# Side-chain replacements in a minibinder against the Anthophila C2orf69 homolog

A tyrosine on one of the target's helices meets the starting binder with both hydrogen bonds and packing, in a site that also offers basic side chains and nonpolar surface. The target is the UPF0565 protein C2orf69 homolog from Anthophila, and the binder is a 93-residue minibinder.

Target sequence: MTSNKIWIWKKVPGIIDRYNDIIYSHPLLSPSQDVLLYFGGDIQDIQENMEHTASKKYIEWNLQNTAKILNINFPKKHVLLIRPSRIYGTISSFNNFVLSNEYGVPSFLPIYNALEHLQELIKSSLNHIKMCDANKEFTHFNIEKLNITLMGFSKGCVVLNQLLHEFHYYQNKSEPDMNINNFINLIKSMWWLDGGHAGSKDTWIVDKSILESLTKLRIDIHVHVTPYQINDSHRPWIAREESLFCNILQSMKIPVKRILHFADKKRSLQYHFNILKAIGSYAQ

Starting binder: MSYKDLSASEILDAILDIEINYIRNEEDFVKAAREIMRLEGALAGGINIKLKKILEKVLNILKNSKDEFDRLVALAFQEIFGGKEHILKKAEE

Computed backbone of the complex, before any changes:
């Protein structure tokens, strides 16, 4: 189980002047066209970087081990962990996907080219995947046939939130972009895991016009939360916004698989990370 | 909250919690640094001398970090901790 090899690819190119390091793990079960993209939280990094910082307490949740956990939860998926382009202290900022200030607080825009960057990162990653000995049966691996699952954990949920704004943007263009629209249709599932970050609002999307874009897509929506984020009395908007997000989507007839994990436990950073294993009961 | 009853592990979690959730801007950074100093001061500057080793462990982790932010927090803490050393001596008298 833990013997699966982990690849780390440095400076994988996306759109011009945007690069991300990517941690890759191949499927545990038979080859497939299924890909999971993971955007991690604050504190998380590769093991080597975490060993020498205050994050060492949570070293178990390094990106390499997280890839293995995701392989167990989704054994038929290729797992791509997208490392944030900026890590300052314990704070991750996905600046290639979301405009963020120096403290990692996001500002969501109608367009920031996050979809284009994601598409190009996947294209670049397919070349690396094809060269892996464990994947030699995937020589016909084709981006146009992928089934994409997007997963954000904690801070990483900001990437998914920016993508919702961009779905709305591309649906409302006067001249449709067929390349991006075809790419959006490859996204089959989106998972928000215990979303949260510093700020005063905008942890969950509650704009009805943005959320309405999902009515025109076939994306399975998964919401998993813990008391760590939704029971924070210093950030009370998180629970309110999460509830509104789910209720607005339900009112639009979009099914949301919502699970509150560890409901009887006090807020803890440990239970926040434990969600990454707990979602295994809900994986498909 | 009574800081006297927190373990080193719990204090480290409180510090991490502040760092990742409660800093939006420079004003918040100053408030966070002050609160982190109070948490660390409760370890060292309280009447409970046995917590000094816990504080030294946390400080050592931060000052040896490859992360510039952790090192800056450790430097600020060393300034505050150095100032508190004479207070600890007076409390022991």
């Amino acid at each position: 189980m833990t013997s699966n090899k982990i690849w780390i690819w440095k400076k994988v190119p996306g759109i011009i002047d945007r690069y991300n390091d990517i941690i890759y793990s191949h499927p545990l079960l038979s080859p497939s066209q299924d890909v999971l993209l993971y955007f991690g939280g604050d504190i998380q990094d590769i093991q080597e970087n975490m060993e020498h910082t205050a994050s060492k307490k949570y070293i178990e949740w390094n990106l390499q081990n997280t890839a293995k956990i995701l392989n167990i939860n989704f054994p038929k998926k290729h797992v791509l962990l997208i490392r944030p382009s900026r890590i300052y202290g314990t704070i991750s900022s996905f600046n290639n996907f979301v405009l963020s200030n120096e403290y990692g607080v996001p500002s969501f825009l109608p367009i920031y080219n996050a979809l284009e960057h994601l598409q190009e990162l996947i294209k670049s990653s397919l070349n690396h995947i094809k060269m892996c000995d464990a994947n030699k049966e995937f020589t016909h691996f084709n981006i146009e046939k992928l089934n994409i699952t997007l997963m954000g954990f904690s801070k990483g949920c900001v990437v998914l939130n920016q993508l919702l704004h961009e779905f709305h943007y591309y649906q409302n263009k006067s001249e449709p972009d067929m390349n991006i629209n075809n790419f959006i249709n490859l996204i089959k599932s989106m998972w928000w895991l215990d979303g949260g970050h510093a700020g005063s609002k905008d942890t969950w999307i509650v704009d009805k016009s943005i959320l309405e874009s999902l009515t025109k897509l076939r994306i399975d929506i998964h919401v998993h939360v813990t008391p760590y984020q939704i029971n924070d009395s210093h950030r009370p908007w998180i629970a309110r916004e999460e509830s509104l997000f789910c209720n607005i989507l339900q009112s639009m007839k979009i099914p949301v698989k919502r699970i509150l994990h560890f409901a009887d436990k006090k807020r803890s950073l440990q239970y926040h990370f434990n969600i990454l294993k707990a979602i295994g009961s809900y994986a498909q | 909250m009574s800081y006297k009853d927190l373990s080193a592990s719990e204090i480290l979690d409180a510090i991490l919690d502040i760092e990742i959730n409660y800093i939006r801007n420079e004003e918040d950074f100053v408030k966070a640094a002050r609160e982190i100093m109070r948490l660390e001061g409760a370890l060292a500057g309280g009447i409970n001398i046995k917590l000094k080793k816990i504080l030294e462990k946390v400080l050592n982790i931060l000052k040896n970090s490859k992360d510039e932010f952790d090192r800056l927090v450790a430097l600020a803490f060393q300034e505050i901790f150095g100032g508190k050393e004479h207070i600890l001596k007076k409390a022991e008298e």

All structures and effects on binding described here come from computation, not experiment. Each round applies its replacements to the binder that is the best design so far.

## Helix 1 and the flanking loops

Round 1 tests p.Asp17Ser + p.Lys66Glu + p.Asp70Pro. Binder Asp17 hydrogen-bonds to that tyrosine, target Tyr228, and forms a salt bridge with target Arg267, while binder Lys66 and Asp70 bond to the target backbone at His52 and Ala54, respectively. Scoring against the target places the variant's predicted binding far below that of the starting design. No reliable pose emerges. Loss of the carboxylate at 17 or the backbone constraint of proline could be responsible.

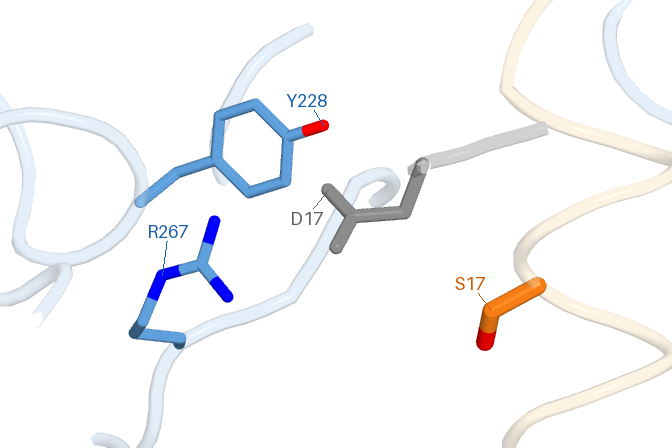
Overlay of p.Asp17Ser near target Tyr228 and Arg267, with the old side chain gray, the new one orange and target residues blue. These views use one predicted model apiece and draw its polar contacts as dashes; a bond that most other predictions lack is treated as absent in the text.

Round 2 introduces p.Phe29Ile + p.Ser65Leu + p.Phe69Tyr. Binder Phe29 has no stable target partner, Ser65 grazes target His52 and Thr53, and Phe69 rests on target Tyr88 and Gly89. In silico, affinity is about on par with the starting design, which is retained. The binder shifts and its Ile29 reaches target Tyr103, but its Tyr69 disengages and contacts with target Gly89 and Asp232 disappear. Gains and losses may cancel.

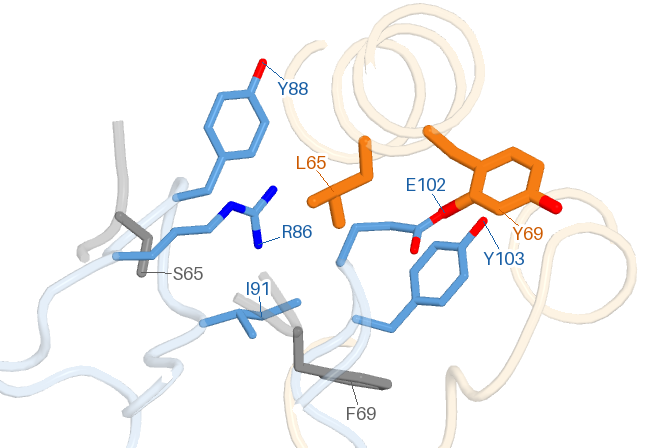
Overlay of p.Phe69Tyr + p.Ser65Leu, with target Arg86, Tyr88, Ile91 and Tyr103.

Round 3 pairs p.Asn25Leu + p.Phe29Leu. Binder Asn25 only brushes target Tyr103, and Phe29 makes no lasting contact. Carrying these replacements, the modelled complex appears far less stable than the starting one. The binder cannot be placed with confidence, and the sparse original contacts do not explain why.

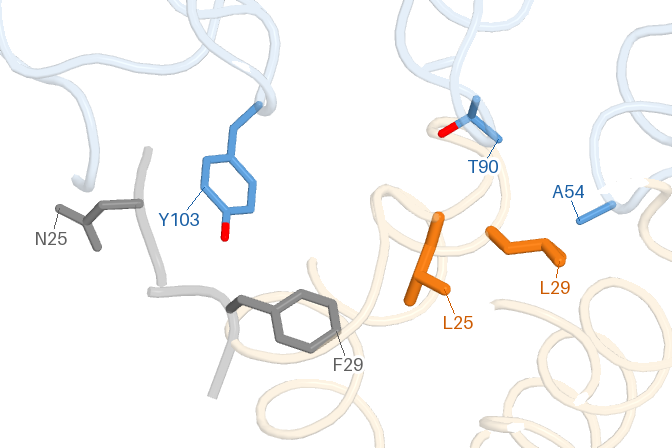
Overlay of p.Asn25Leu + p.Phe29Leu, with target Ala54, Thr90 and Tyr103.

Round 4 combines p.Leu12Val + p.Asn25Tyr + p.Glu26Asn. Binder Leu12 lies against target Lys57, while Asn25 and Glu26 skim target Tyr103. When these replacements are applied, binding is expected to weaken sharply. The pose is unresolved. Valine is shorter than leucine and less suited to a helix, which may contribute.

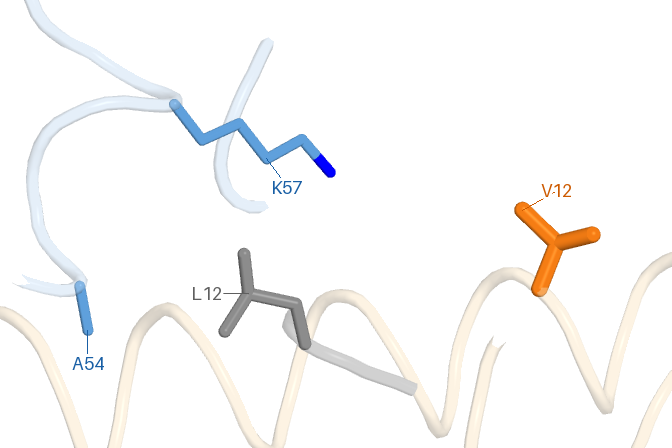
Overlay of p.Leu12Val beside target Ala54 and Lys57.

Round 5 tests p.Asp17Phe + p.Leu39Lys + p.Phe69Leu. Binder Asp17 engages target Tyr228 and Arg267, Phe69 covers target Tyr88 and Gly89, and Leu39 has no regular target partner. This binder is a much weaker predicted hit than the starting design. No dependable pose results. Phenylalanine cannot reproduce the polar bonds of aspartate, one possible cause.

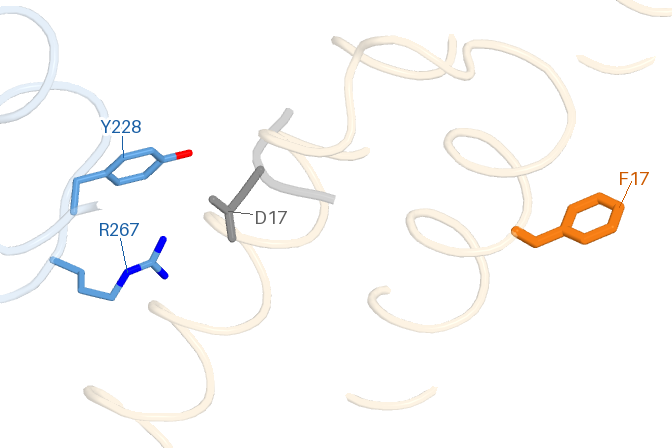
Overlay of p.Asp17Phe beside target Tyr228 and Arg267.

Round 6 applies p.Asp17Tyr + p.Asp70Thr, changing the aspartate that bonds to target Tyr228 and Arg267 and the one that bonds to the backbone of target Ala54. The pair reduces predicted affinity, so the starting design stands. The new contacts are uncertain, but a bulky neutral ring may be a poor substitute for a short acid beside arginine.

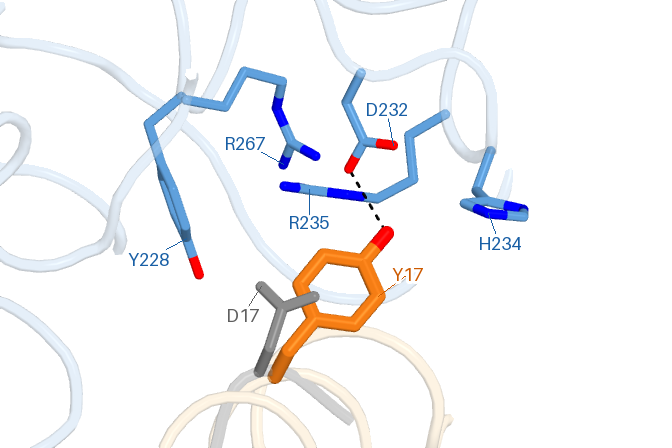
View of p.Asp17Tyr with target Tyr228, Arg235 and Arg267.

## The nonpolar patch and its borders

Round 7 introduces p.Ser7Thr + p.Leu16Phe + p.Phe29Met. Of the original residues, only binder Leu16 touches the target consistently, at Tyr58 and Leu269. Scoring places the variant above the starting design in predicted binding, and all three replacements are carried forward.

Binder Phe16 keeps those partners and adds target Ile43, Ala54, Ser55 and Thr90, while Met29 meets target Tyr103. The pose shifts, costing binder Asp13 its packing and Asp17 its salt bridge. The larger ring at 16 plausibly fills this partly nonpolar surface better, although its effect is not isolated.

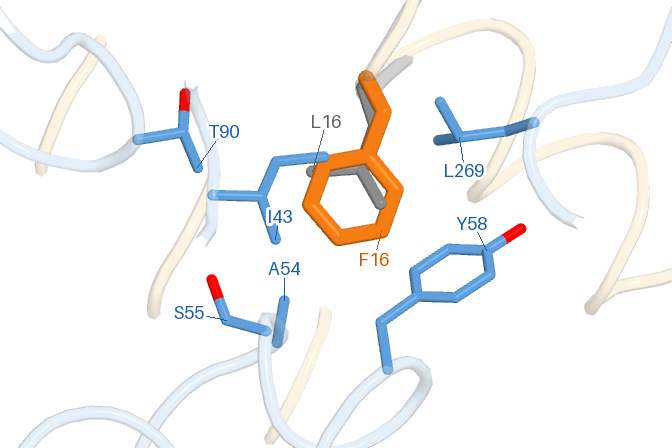
View of p.Leu16Phe among target Ile43, Ala54, Ser55, Tyr58, Thr90 and Leu269.

Round 8 pairs p.Tyr22Phe + p.Glu26Leu. Binder Tyr22 lies against target Asp232, His234 and Arg235 and hydrogen-bonds to that aspartate, whereas Glu26 grazes target Tyr103. In silico, affinity declines steeply relative to the best design so far. No trustworthy pose is available. The missing hydroxyl may matter, as may the lost charge at binder position 26.

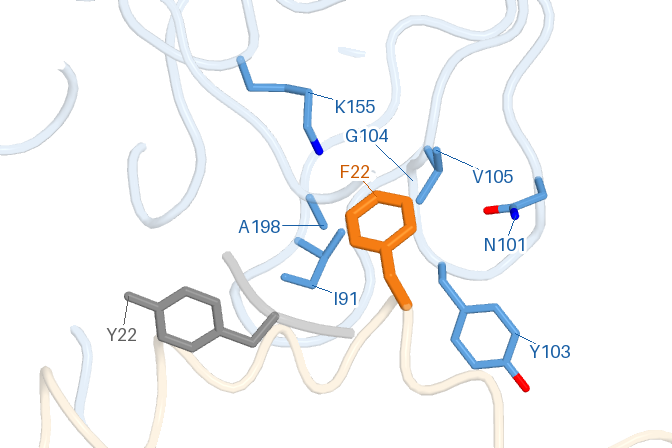
Overlay of p.Tyr22Phe, with target Asn101, Tyr103, Val105 and Ala198.

Round 9 combines p.Leu12Met + p.Glu26Gly + p.Ile61Val. Binder Leu12 leans on target Lys57, while Glu26 and Ile61 only skirt target Tyr103 and Tyr88, respectively. Carrying this set, the modelled complex appears far less stable than the best design so far. Its geometry is uncertain. Glycine may loosen binder helix 2, or position 12 may prefer leucine's shape.

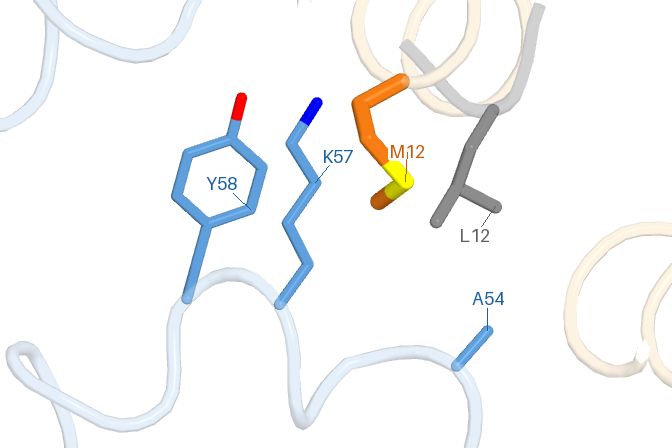
Overlay of p.Leu12Met near target Ala54, Lys57 and Tyr58.

Round 10 tests p.Ile20Met + p.Asp70Glu + p.Glu92Phe. Binder Ile20 sits against target Asp42, Ile43 and Ile91, and the two replaced acids have no steady target partner at this stage. When the set is applied, binding is expected to strengthen greatly, and it is carried forward.

In a shifted pose, binder Met20 trades target Ile91 for Leu269 and forms a backbone-to-backbone hydrogen bond with target Ala198. Binder Asp17 regains its salt bridge, and packing is gained at target Tyr58 and Thr90 but lost at Tyr228 and Asp232. Flexible, unbranched methionine may let helix 1 settle more favorably.

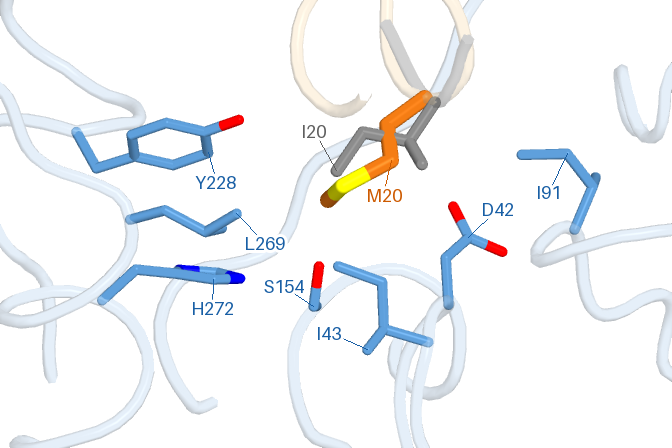
View of p.Ile20Met with target Asp42, Ile43, Ile91 and Leu269.

## Helix 4 and the acidic contacts of helix 1

Round 11 introduces p.Glu40Met + p.Ile54Ser + p.Phe69Tyr. Binder Phe69 now rests on target Lys57, and the other two residues make no sustained target contact. This binder is a stronger predicted hit and becomes the best design so far. Its Tyr69 keeps the same partner, while its Asp17 and Tyr22 recover packing against target Tyr228 and Asp232. The benefit may be indirect, since contacts at the replaced positions do not explain it.

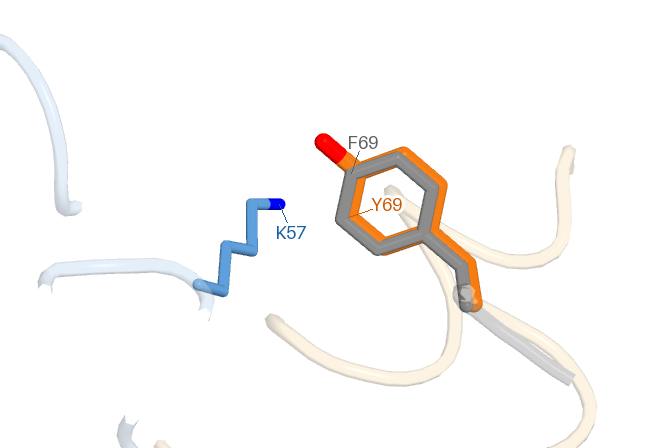
View of p.Phe69Tyr beside target Lys57.

Round 12 applies p.Asp17Asn + p.Leu72Lys + p.Lys84Met. Binder Asp17 engages target Tyr228 and Arg267, Leu72 brushes target Thr53, Ala54 and Lys57, and Lys84 bonds to and lies against target Tyr88. The combination greatly reduces predicted affinity and is dropped.

Binder Asn17 retains target Tyr228 but lacks the salt bridge, and the new residues at 72 and 84 disengage. Binder Glu19 and Arg24 also lose packing. The salt bridge is unlikely to be the whole explanation, because round 7 improves despite losing it.

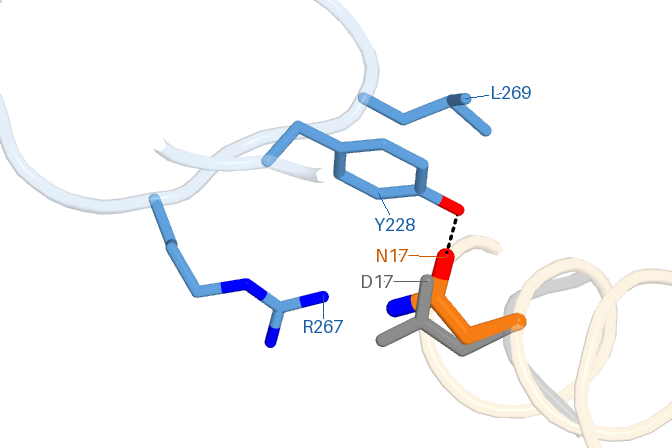
View of p.Asp17Asn with target Tyr228, Arg267 and Leu269.

Round 13 combines p.Asp13Ala + p.Glu19Asp + p.Glu79Pro. Binder Asp13 forms a salt bridge with target Lys57 and a hydrogen bond with target Tyr58. Binder Glu19 bonds to target Thr90, and Glu79 touches target Thr53 and bonds to the Ala54 backbone. Scoring places predicted binding far below that of the best design so far. No clear pose is found. Lost charge at 13, shorter reach at 19 and proline in helix 4 are all plausible causes.

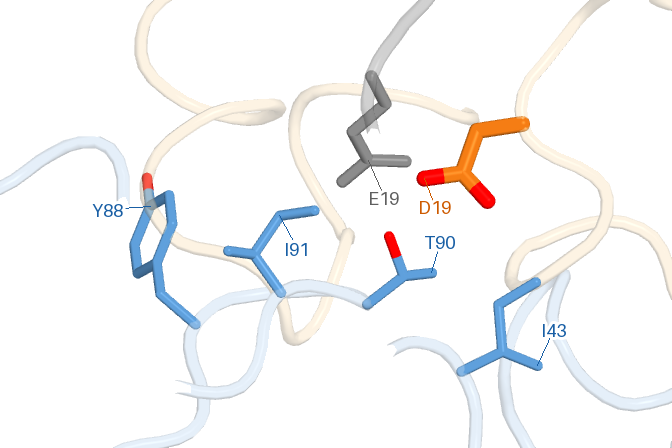
Overlay of p.Glu19Asp near target Ile43, Tyr88, Thr90 and Ile91.

Round 14 pairs p.Leu51Ser + p.Glu79Gly. Binder Leu51 has no stable target partner, while Glu79 contacts target Thr53 and Ala54. In silico, affinity improves over the best design so far, and both replacements are kept. Binder Gly79 only grazes target Tyr88 and Gly89, but Leu72 now packs against target Lys56 and Lys57, and Leu75 against target Ala54. Removing the glutamate side chain may let helix 4 approach more closely without the constraint that proline imposes.

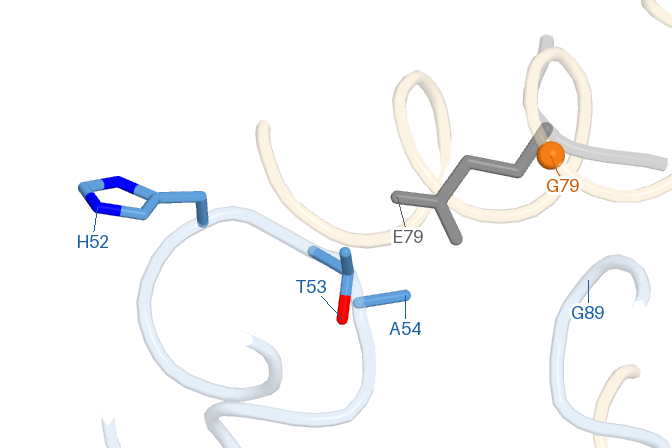
View of p.Glu79Gly with target His52, Thr53, Ala54 and Gly89.

## The whole interface

The best design overall combines the replacements of rounds 7, 10, 11 and 14. It has a confidently modelled interface and is predicted to bind far better than the starting design.

Final binder: MSYKDLTASEILDAIFDIEMNYIRNEEDMVKAAREIMRLMGALAGGINIKSKKSLEKVLNILKNSKDEYERLVALAFQGIFGGKEHILKKAFE

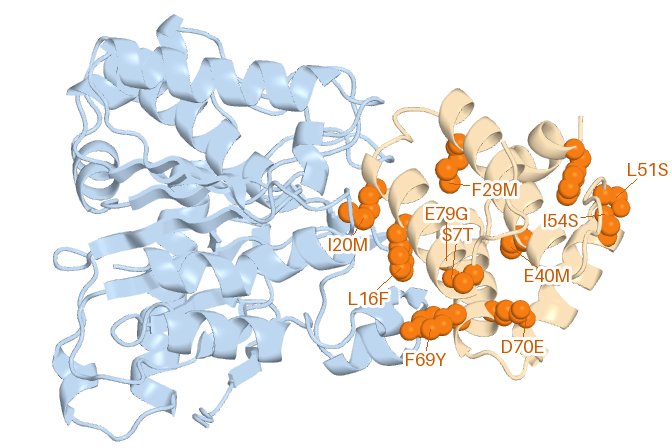
The final complex, with the target pale blue, the binder pale orange and side chains that differ from the start as orange spheres.

The predictions favor a binder whose helix 1 presents an aromatic ring at 16 and a flexible nonpolar chain at 20 to target Ile43 and Leu269. Around them, the binder keeps Leu12 and Asp13 against target Lys57, Asp17 and Asn21 bonded to target Tyr228, Glu19 reaching target Thr90, and Tyr22 bonded to target Asp232. Binder Met29 meets target Tyr103, while Tyr69, Leu72 and Leu75 of helix 4 cover the target from Thr53 to Lys57, perhaps helped by glycine at 79.

The predictions disfavor variants that replace binder Leu12, Asp17, Asn25 or Glu26, trim the polar side chains at 13, 19 or 22, or put proline in helix 4. Because every round changes several residues, each of these preferences remains an inference.